The starting design was a 124-residue nanobody modelled against a bacterial Rrf2 family transcriptional regulator. It sat with CDR1 along the end of a target helix, CDR2 against another helix, and CDR3 reaching both the target's N-terminus and a pair of glutamates in a loop.

Target sequence: MLSITSQYALRALSHLARQTEGAVLGRDLAESVEIPANYLSKVLLVLRNAGLVDTTRGSGGGYRLRRPADEIRLIDVVELFEEISPGPHASLFEY

Starting nanobody: QVQLQESGGGLVQTGGSLRLSCKASGRIPAGYALAWSRQAPGKQREFVASIQVLMGNTYYSGSVKGRFTVSRDNAKETVYLQMNDLKPEDSAVYYCAAGRSDTGVVPEEDVRYWGRGTQVTVSS

The predicted pose of the binder on its target:
Amino acid sequence: MLSITSQYALRALSHLARQTEGAVLGRDLAESVEIPANYLSKVLLVLRNAGLVDTTRGSGGGYRLRRPADEIRLIDVVELFEEISPGPHASLFEY
Amino acid sequence: QVQLQESGGGLVQTGGSLRLSCKASGRIPAGYALAWSRQAPGKQREFVASIQVLMGNTYYSGSVKGRFTVSRDNAKETVYLQMNDLKPEDSAVYYCAAGRSDTGVVPEEDVRYWGRGTQVTVSS
Repeated sequence: MLSITSQYALRALSHLARQTEGAVLGRDLAESVEIPANYLSKVLLVLRNAGLVDTTRGSGGGYRLRRPADEIRLIDVVELFEEISPGPHASLFEY
Repeated sequence: QVQLQESGGGLVQTGGSLRLSCKASGRIPAGYALAWSRQAPGKQREFVASIQVLMGNTYYSGSVKGRFTVSRDNAKETVYLQMNDLKPEDSAVYYCAAGRSDTGVVPEEDVRYWGRGTQVTVSS
């Protein structure tokens, strides 16, 4: 089974994938996906460093996907947080 | 592959202090914890302390809580175990370990990487 941290990462990315407008503020994202804000900020930093999420600063800042959701594989996300046996090949879009 | 190497073990008198280090080579997944376990002769290996990689939360067995402190230096990829007020019962081979941890404690079956161990001997 996926770790809690991997599940949080996928939950956050899935929410961002469904946004039609711009970046999502970190506090709004944490509230929407029901992840503690300090936990989410650390998860998002890992995702940003891996090139999956972009950030902007300031009052109009926030988070957005760096790549289209259908180009992000579940394994690209999960392997950041745990070691994976071969299996999940679905894209983030299908999650 | 992750390799873990302990150092800092040795002989110390009762009431003394010792600091163990564990250097990690390779990438530790962010959902892992780094842990210390120990094994005294003729006994089962037991959990001592852990620190979560992502959140930095620490966990301790009851026998060491208040005397031992686990910490991590991310820049050096090193985890430490500061052991204070040492007792003869603390004498053991101490192992660094890494594995997935949803609850903070890393059960032995969930450990993916073990170090070779370092001996700590506490004399009377």

All structures and binding effects here were computed, not measured. Numbering runs sequentially along each chain and follows no antibody scheme. Each mutant was built on the best design so far, which I call the reference, and compared with it.

The first mutant changed the binder's aspartate 102 to proline, in CDR3. The aspartate had rested against the target's Ile4 and hydrogen-bonded to its backbone. With this substitution, the predicted association with the target seemed to deteriorate. No reliable pose emerged, but proline could not have made the same hydrogen bond and may also have constrained the loop awkwardly. Asp102 stayed.

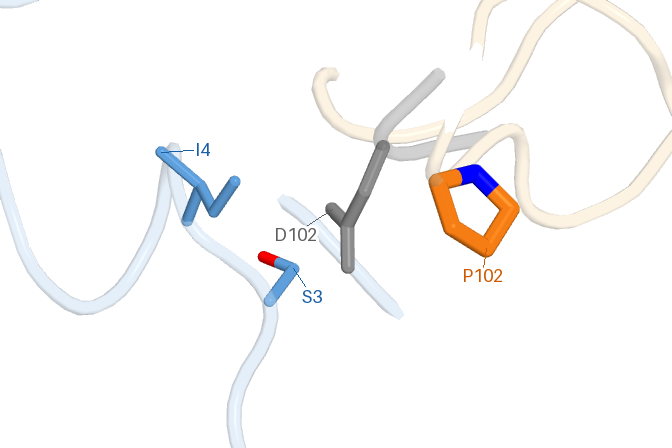
Aspartate 102 to proline, overlaid on the reference pose, with the old side chain in gray, the new one in orange, and target Ser3 and Ile4 in blue. Dashes in these pictures mark polar contacts in a single prediction; the description keeps to bonds found in a majority of the models.

Next came tyrosine 32 to lysine in CDR1, where the ring had leaned on the target's Glu82. Binding-wise, this variant was predicted to be impaired, and it was dropped. The lysine's contacts were uncertain. A positive charge near glutamates sounds attractive, but my inference is that it could not replace the flat packing surface of an aromatic ring.

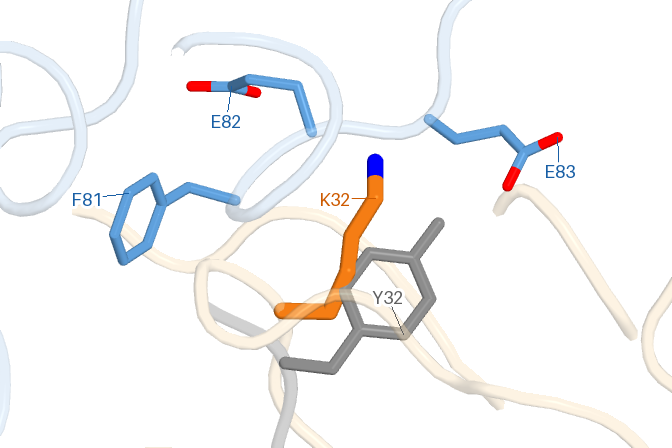
Tyrosine 32 to lysine, beside target Phe81, Glu82 and Glu83.

Changing arginine 100 to phenylalanine replaced a CDR3 residue that had formed a salt bridge with the target's Glu82, touched Ser3 and hydrogen-bonded to the backbone of Met1. If I had to sum up the prediction in a word, it'd be worse. The mutant could not be placed with confidence, though phenylalanine has neither the charge nor the hydrogen-bond donors of arginine, which may explain the loss. The arginine was kept.

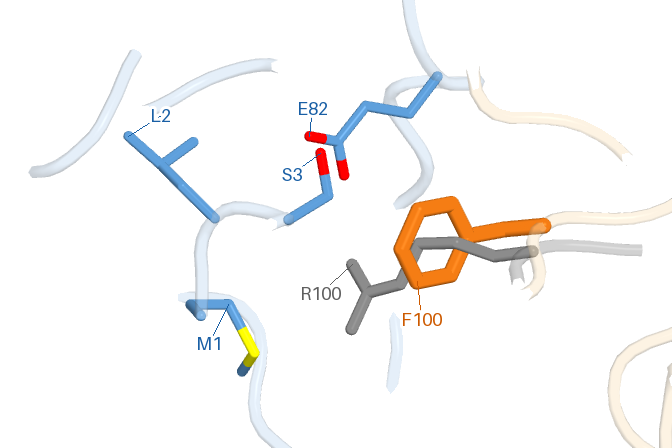
Arginine 100 to phenylalanine, with target Met1, Leu2, Ser3 and Glu82.

Back in CDR1, glycine 31 to phenylalanine added a side chain where the only contact had been a backbone-to-backbone hydrogen bond with the target's Phe81. The computed effect on binding was strongly unfavorable, so the reference stood. Without a trustworthy pose, I can only suggest that a broad, rigid ring was the wrong shape for the available space.

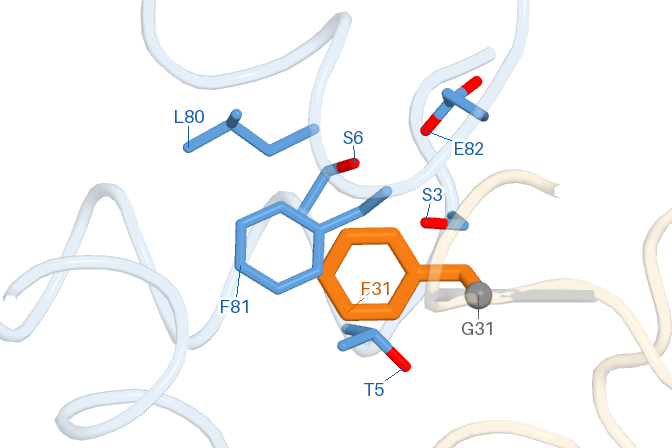
Glycine 31 to phenylalanine, overlaid on the reference pose near target Ser3, Thr5, Leu80 and Phe81.

The following mutant took arginine 27 to leucine, at a CDR1 position that had hydrogen-bonded to the backbone of the target's Glu79. This yielded a binder expected to grip the target less firmly than the reference, and it was set aside. Where the leucine would sit was unclear. Its shorter, nonpolar side chain cannot donate a hydrogen bond to a backbone carbonyl, so the loop probably lost an anchor.

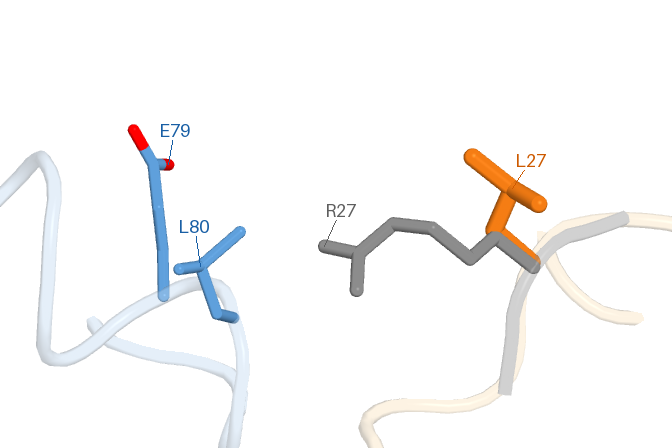
Arginine 27 to leucine, beside target Glu79 and Leu80.

In CDR2, leucine 54 to asparagine altered a residue that had nestled against the target's Tyr39 and Lys42. With asparagine there, the modelled association seemed to deteriorate sharply, and Leu54 stayed. No dependable contacts could be assigned. A tyrosine ring and the hydrocarbon stem of a lysine make a fairly greasy surface, which a polar amide would likely suit poorly.

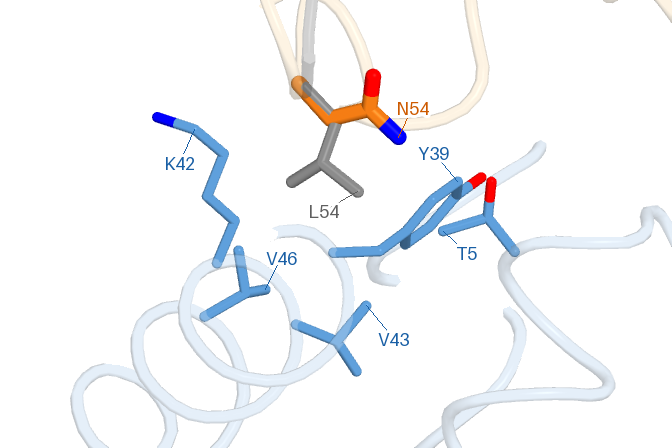
Leucine 54 to asparagine, overlaid on the reference pose with target Thr5, Tyr39, Lys42, Val43 and Val46.

Leucine 54 to threonine changed the same contact with target Tyr39 and Lys42. In terms of predicted binding, the variant was impaired, and it too was discarded. Its pose was unresolved. Threonine does carry a methyl group, but it is short and partly polar, and presumably could not cover the surface that leucine had reached.

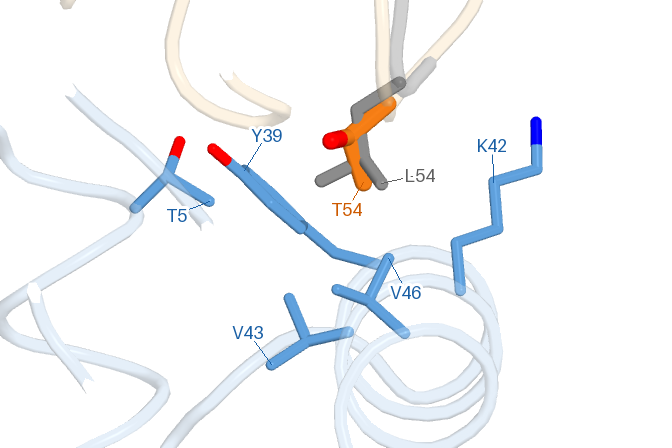
Leucine 54 to threonine, with target Thr5, Tyr39, Lys42, Val43 and Val46.

Tyrosine 32 to leucine then put an aliphatic side chain in place of the CDR1 ring lying on target Glu82. In a word, the computed result was worse, leaving the starting design as the reference. The model offered no firm placement. Taken with the lysine mutant, this suggested that neither positive charge nor hydrophobicity alone made up for the ring.

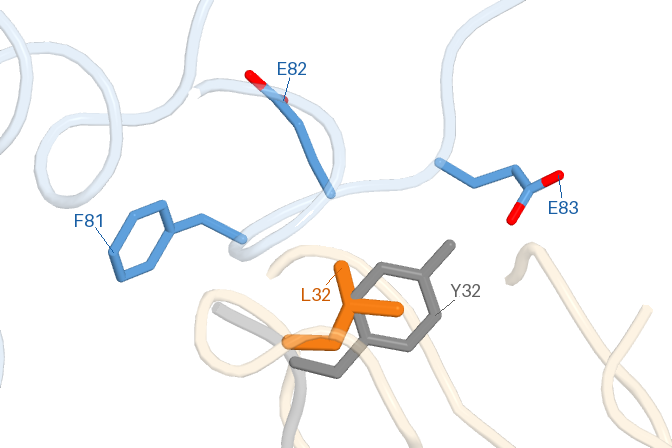
Tyrosine 32 to leucine, beside target Phe81, Glu82 and Glu83.

The next substitution was glycine 31 to leucine, at the residue whose backbone had paired with that of target Phe81. The predicted effect on binding was strongly favorable, and this mutant became the reference. Leu31 kept the backbone hydrogen bond and added side-chain packing against the target's Thr5 and Phe81. It probably filled a space that glycine had left empty, with a smaller and more adaptable shape than phenylalanine.

Some contacts disappeared along the way: binder Pro29 with target Phe81, binder Tyr32 with target Glu82, and binder Met55 with target Asn38. The interface had apparently resettled, and the new packing seemed to be worth more than what was given up.

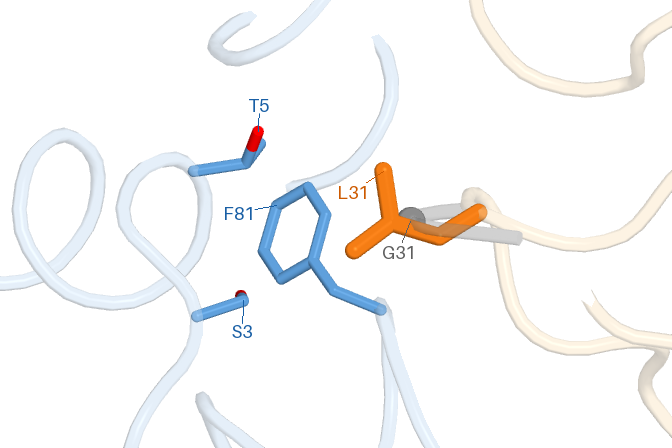
Glycine 31 to leucine, with target Ser3, Thr5 and Phe81.

On the Leu31 background, leucine 54 to glycine removed the CDR2 side chain that had lain against target Tyr39 and Lys42. The resulting binder was predicted to hold the target far less firmly than the reference and was not kept. It had no convincing pose. Glycine offers no side chain to bury and loosens the backbone, and all three replacements here pointed to a need for a sizeable hydrophobic group.

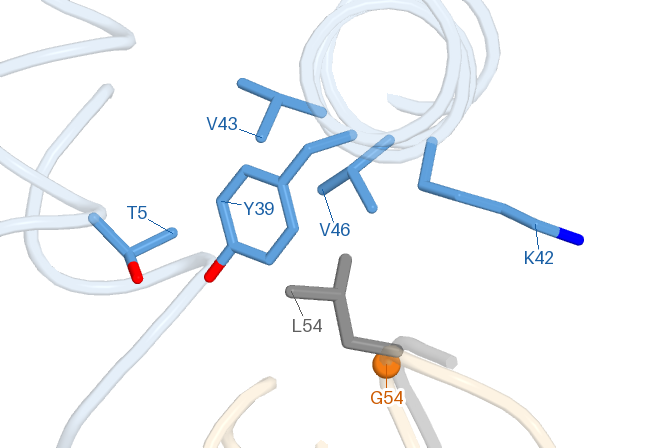
Leucine 54 to glycine, overlaid on the reference pose near target Tyr39, Lys42, Val43 and Val46.

Arginine 100 to tyrosine came next. In the current reference, this CDR3 arginine only grazed the target's Ser3 and Glu82. With tyrosine, the computed association seemed to deteriorate greatly, so Arg100 remained. The mutant's placement was uncertain, and such faint contacts did not explain so large a loss. As with phenylalanine here, a ring may have disturbed the loop, or a positive charge may have been useful near the acidic patch.

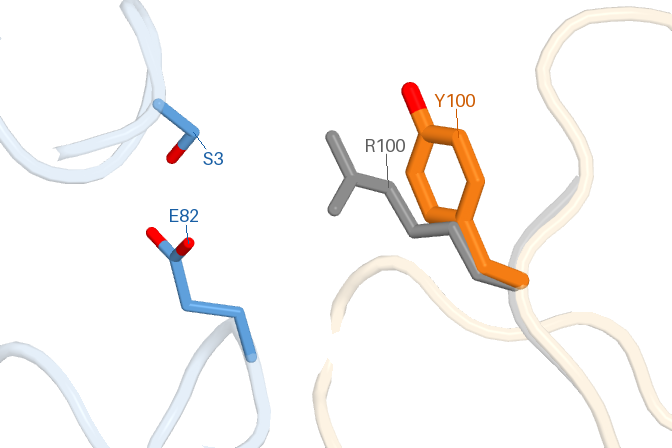
Arginine 100 to tyrosine, overlaid on the reference pose beside target Ser3 and Glu82.

Tyrosine 32 to phenylalanine removed just a hydroxyl group. In the Leu31 reference, the tyrosine lay against the target's Glu83 and also hydrogen-bonded to it. Binding-wise, the variant was predicted to be improved, and it became the reference, carrying both Leu31 and Phe32. The ring still rested on Glu83, now without the hydrogen bond, while the binder's Arg112 gained packing against that same glutamate. I took this to mean that the ring mattered more than the hydroxyl. A hydrogen bond does not always repay the cost of stripping water from its partners.

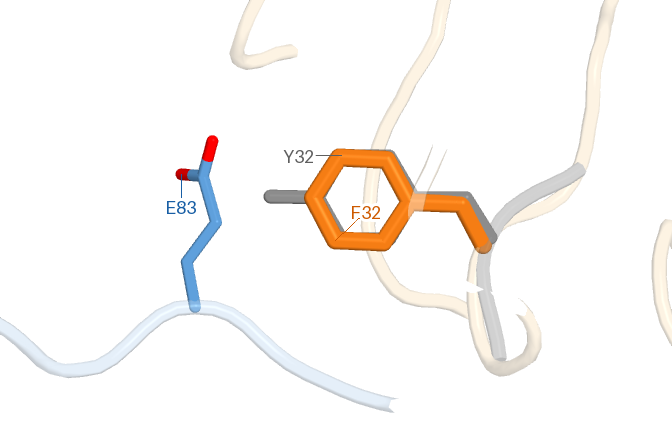
Tyrosine 32 to phenylalanine, beside target Glu83.

Nearby in CDR1, proline 29 to phenylalanine replaced a residue in contact with the target's Glu82. Summed up briefly, the prediction was much worse, and the proline stayed. No pose was secure enough to read contacts from. Proline may have held the loop in shape for the backbone hydrogen bonds of binder residues 30 and 31, or the larger ring may simply not have fitted.

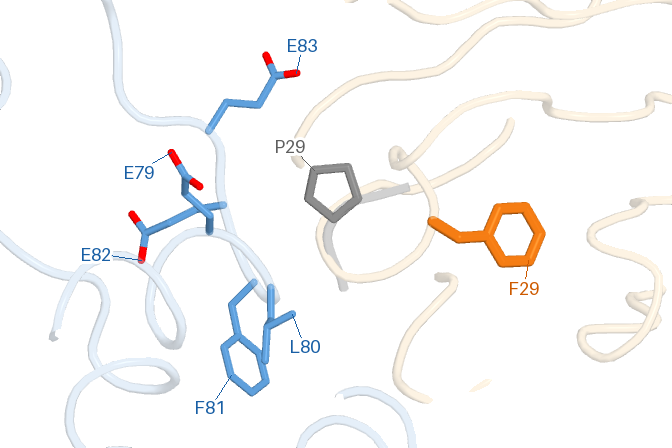
Proline 29 to phenylalanine, overlaid on the reference pose along target Glu79 through Glu83.

Leucine 31 to glutamate changed the side chain that had been tucked against target Thr5 and Phe81, next to the backbone hydrogen bond with Phe81. The modelled effect on binding was highly unfavorable, so Leu31 was retained. The glutamate could not be located reliably. Burying a carboxylate against a phenyl ring would be costly, and the target's nearby Glu82 may have added repulsion.

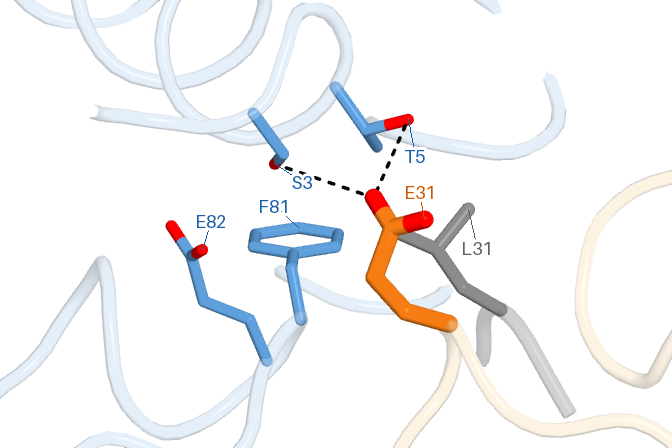
Leucine 31 to glutamate, with target Ser3, Thr5, Phe81 and Glu82.

Phenylalanine 32 to methionine exchanged the ring on target Glu83 for a flexible chain. This gave a binder expected to grip the target much less firmly than the reference, which therefore stood. Met32 still touched Glu83, so the contacts alone did not account for the drop. As with lysine and leucine at this position, the likely missing feature was a flat, rigid ring, which may also have supported the binder's own loops.

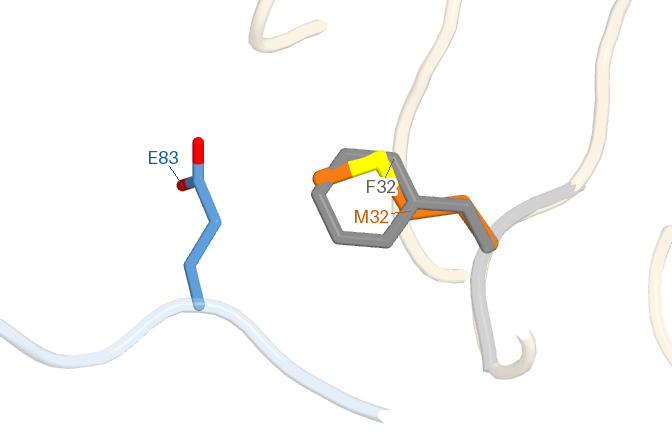
Phenylalanine 32 to methionine, beside target Glu83.

Valine 106 to leucine altered a CDR3 residue that had made no consistent contact with the target. With this substitution, the predicted association seemed to improve, and the mutant became the reference. Leu106 made no lasting contact either, and the binder's Arg112 lost its packing on target Glu83 while keeping the salt bridge. Nothing in those contacts explained the gain. An indirect effect on the shape of CDR3 is possible, but that is a guess.

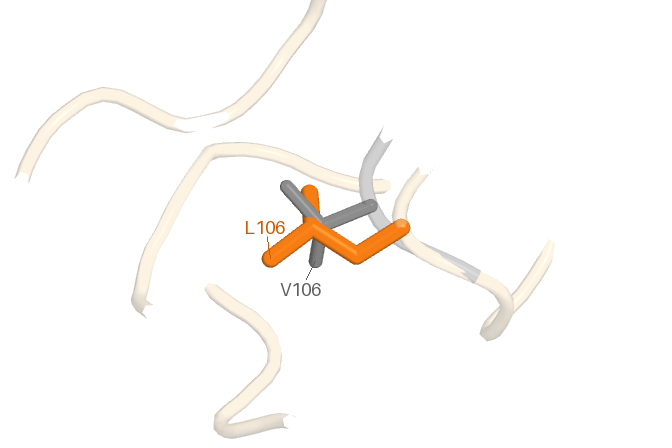
Valine 106 to leucine, with no target residue close enough to be drawn.

The best design overall therefore combined glycine 31 to leucine, tyrosine 32 to phenylalanine and valine 106 to leucine. It was predicted to bind far better than the starting nanobody, and its interface was modelled with confidence.

Final nanobody: QVQLQESGGGLVQTGGSLRLSCKASGRIPALFALAWSRQAPGKQREFVASIQVLMGNTYYSGSVKGRFTVSRDNAKETVYLQMNDLKPEDSAVYYCAAGRSDTGVLPEEDVRYWGRGTQVTVSS

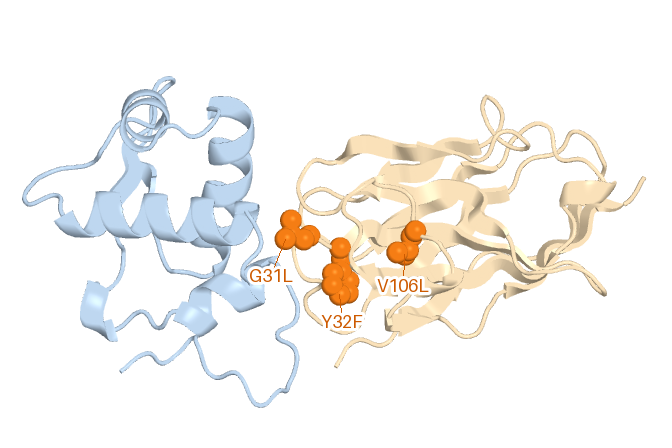
The whole final complex, with the target in pale blue, the binder in pale orange and the side chains that differ from the start as orange spheres.

For anyone designing against this site, the predictions favored a CDR1 that followed the target from Glu79 to Glu83. Binder Arg27 hydrogen-bonded to the backbone of target Glu79 and Leu80, while binder Ala30 and Leu31 paired their backbones with target Leu80 and Phe81. Within that loop, the preferred residues were proline at 29, a medium-sized aliphatic side chain at 31 against target Thr5 and Phe81, and an aromatic ring at 32, with phenylalanine ahead of tyrosine.

In CDR2, the models favored hydrophobic leucine at 54, which shared the target's Tyr39 and Lys42 with binder Met55. In CDR3, Arg112 and Tyr113 supplied a salt bridge and a hydrogen bond to target Glu83, although neither was varied. Arginine at 100 and leucine at 106 were also preferred, despite making no steady contact in the final interface. The choices to avoid in the binder, by these predictions, were leucine at 27, phenylalanine at 29, phenylalanine or an acid at 31, non-aromatic side chains at 32, small or polar residues at 54, aromatics at 100 and proline at 102.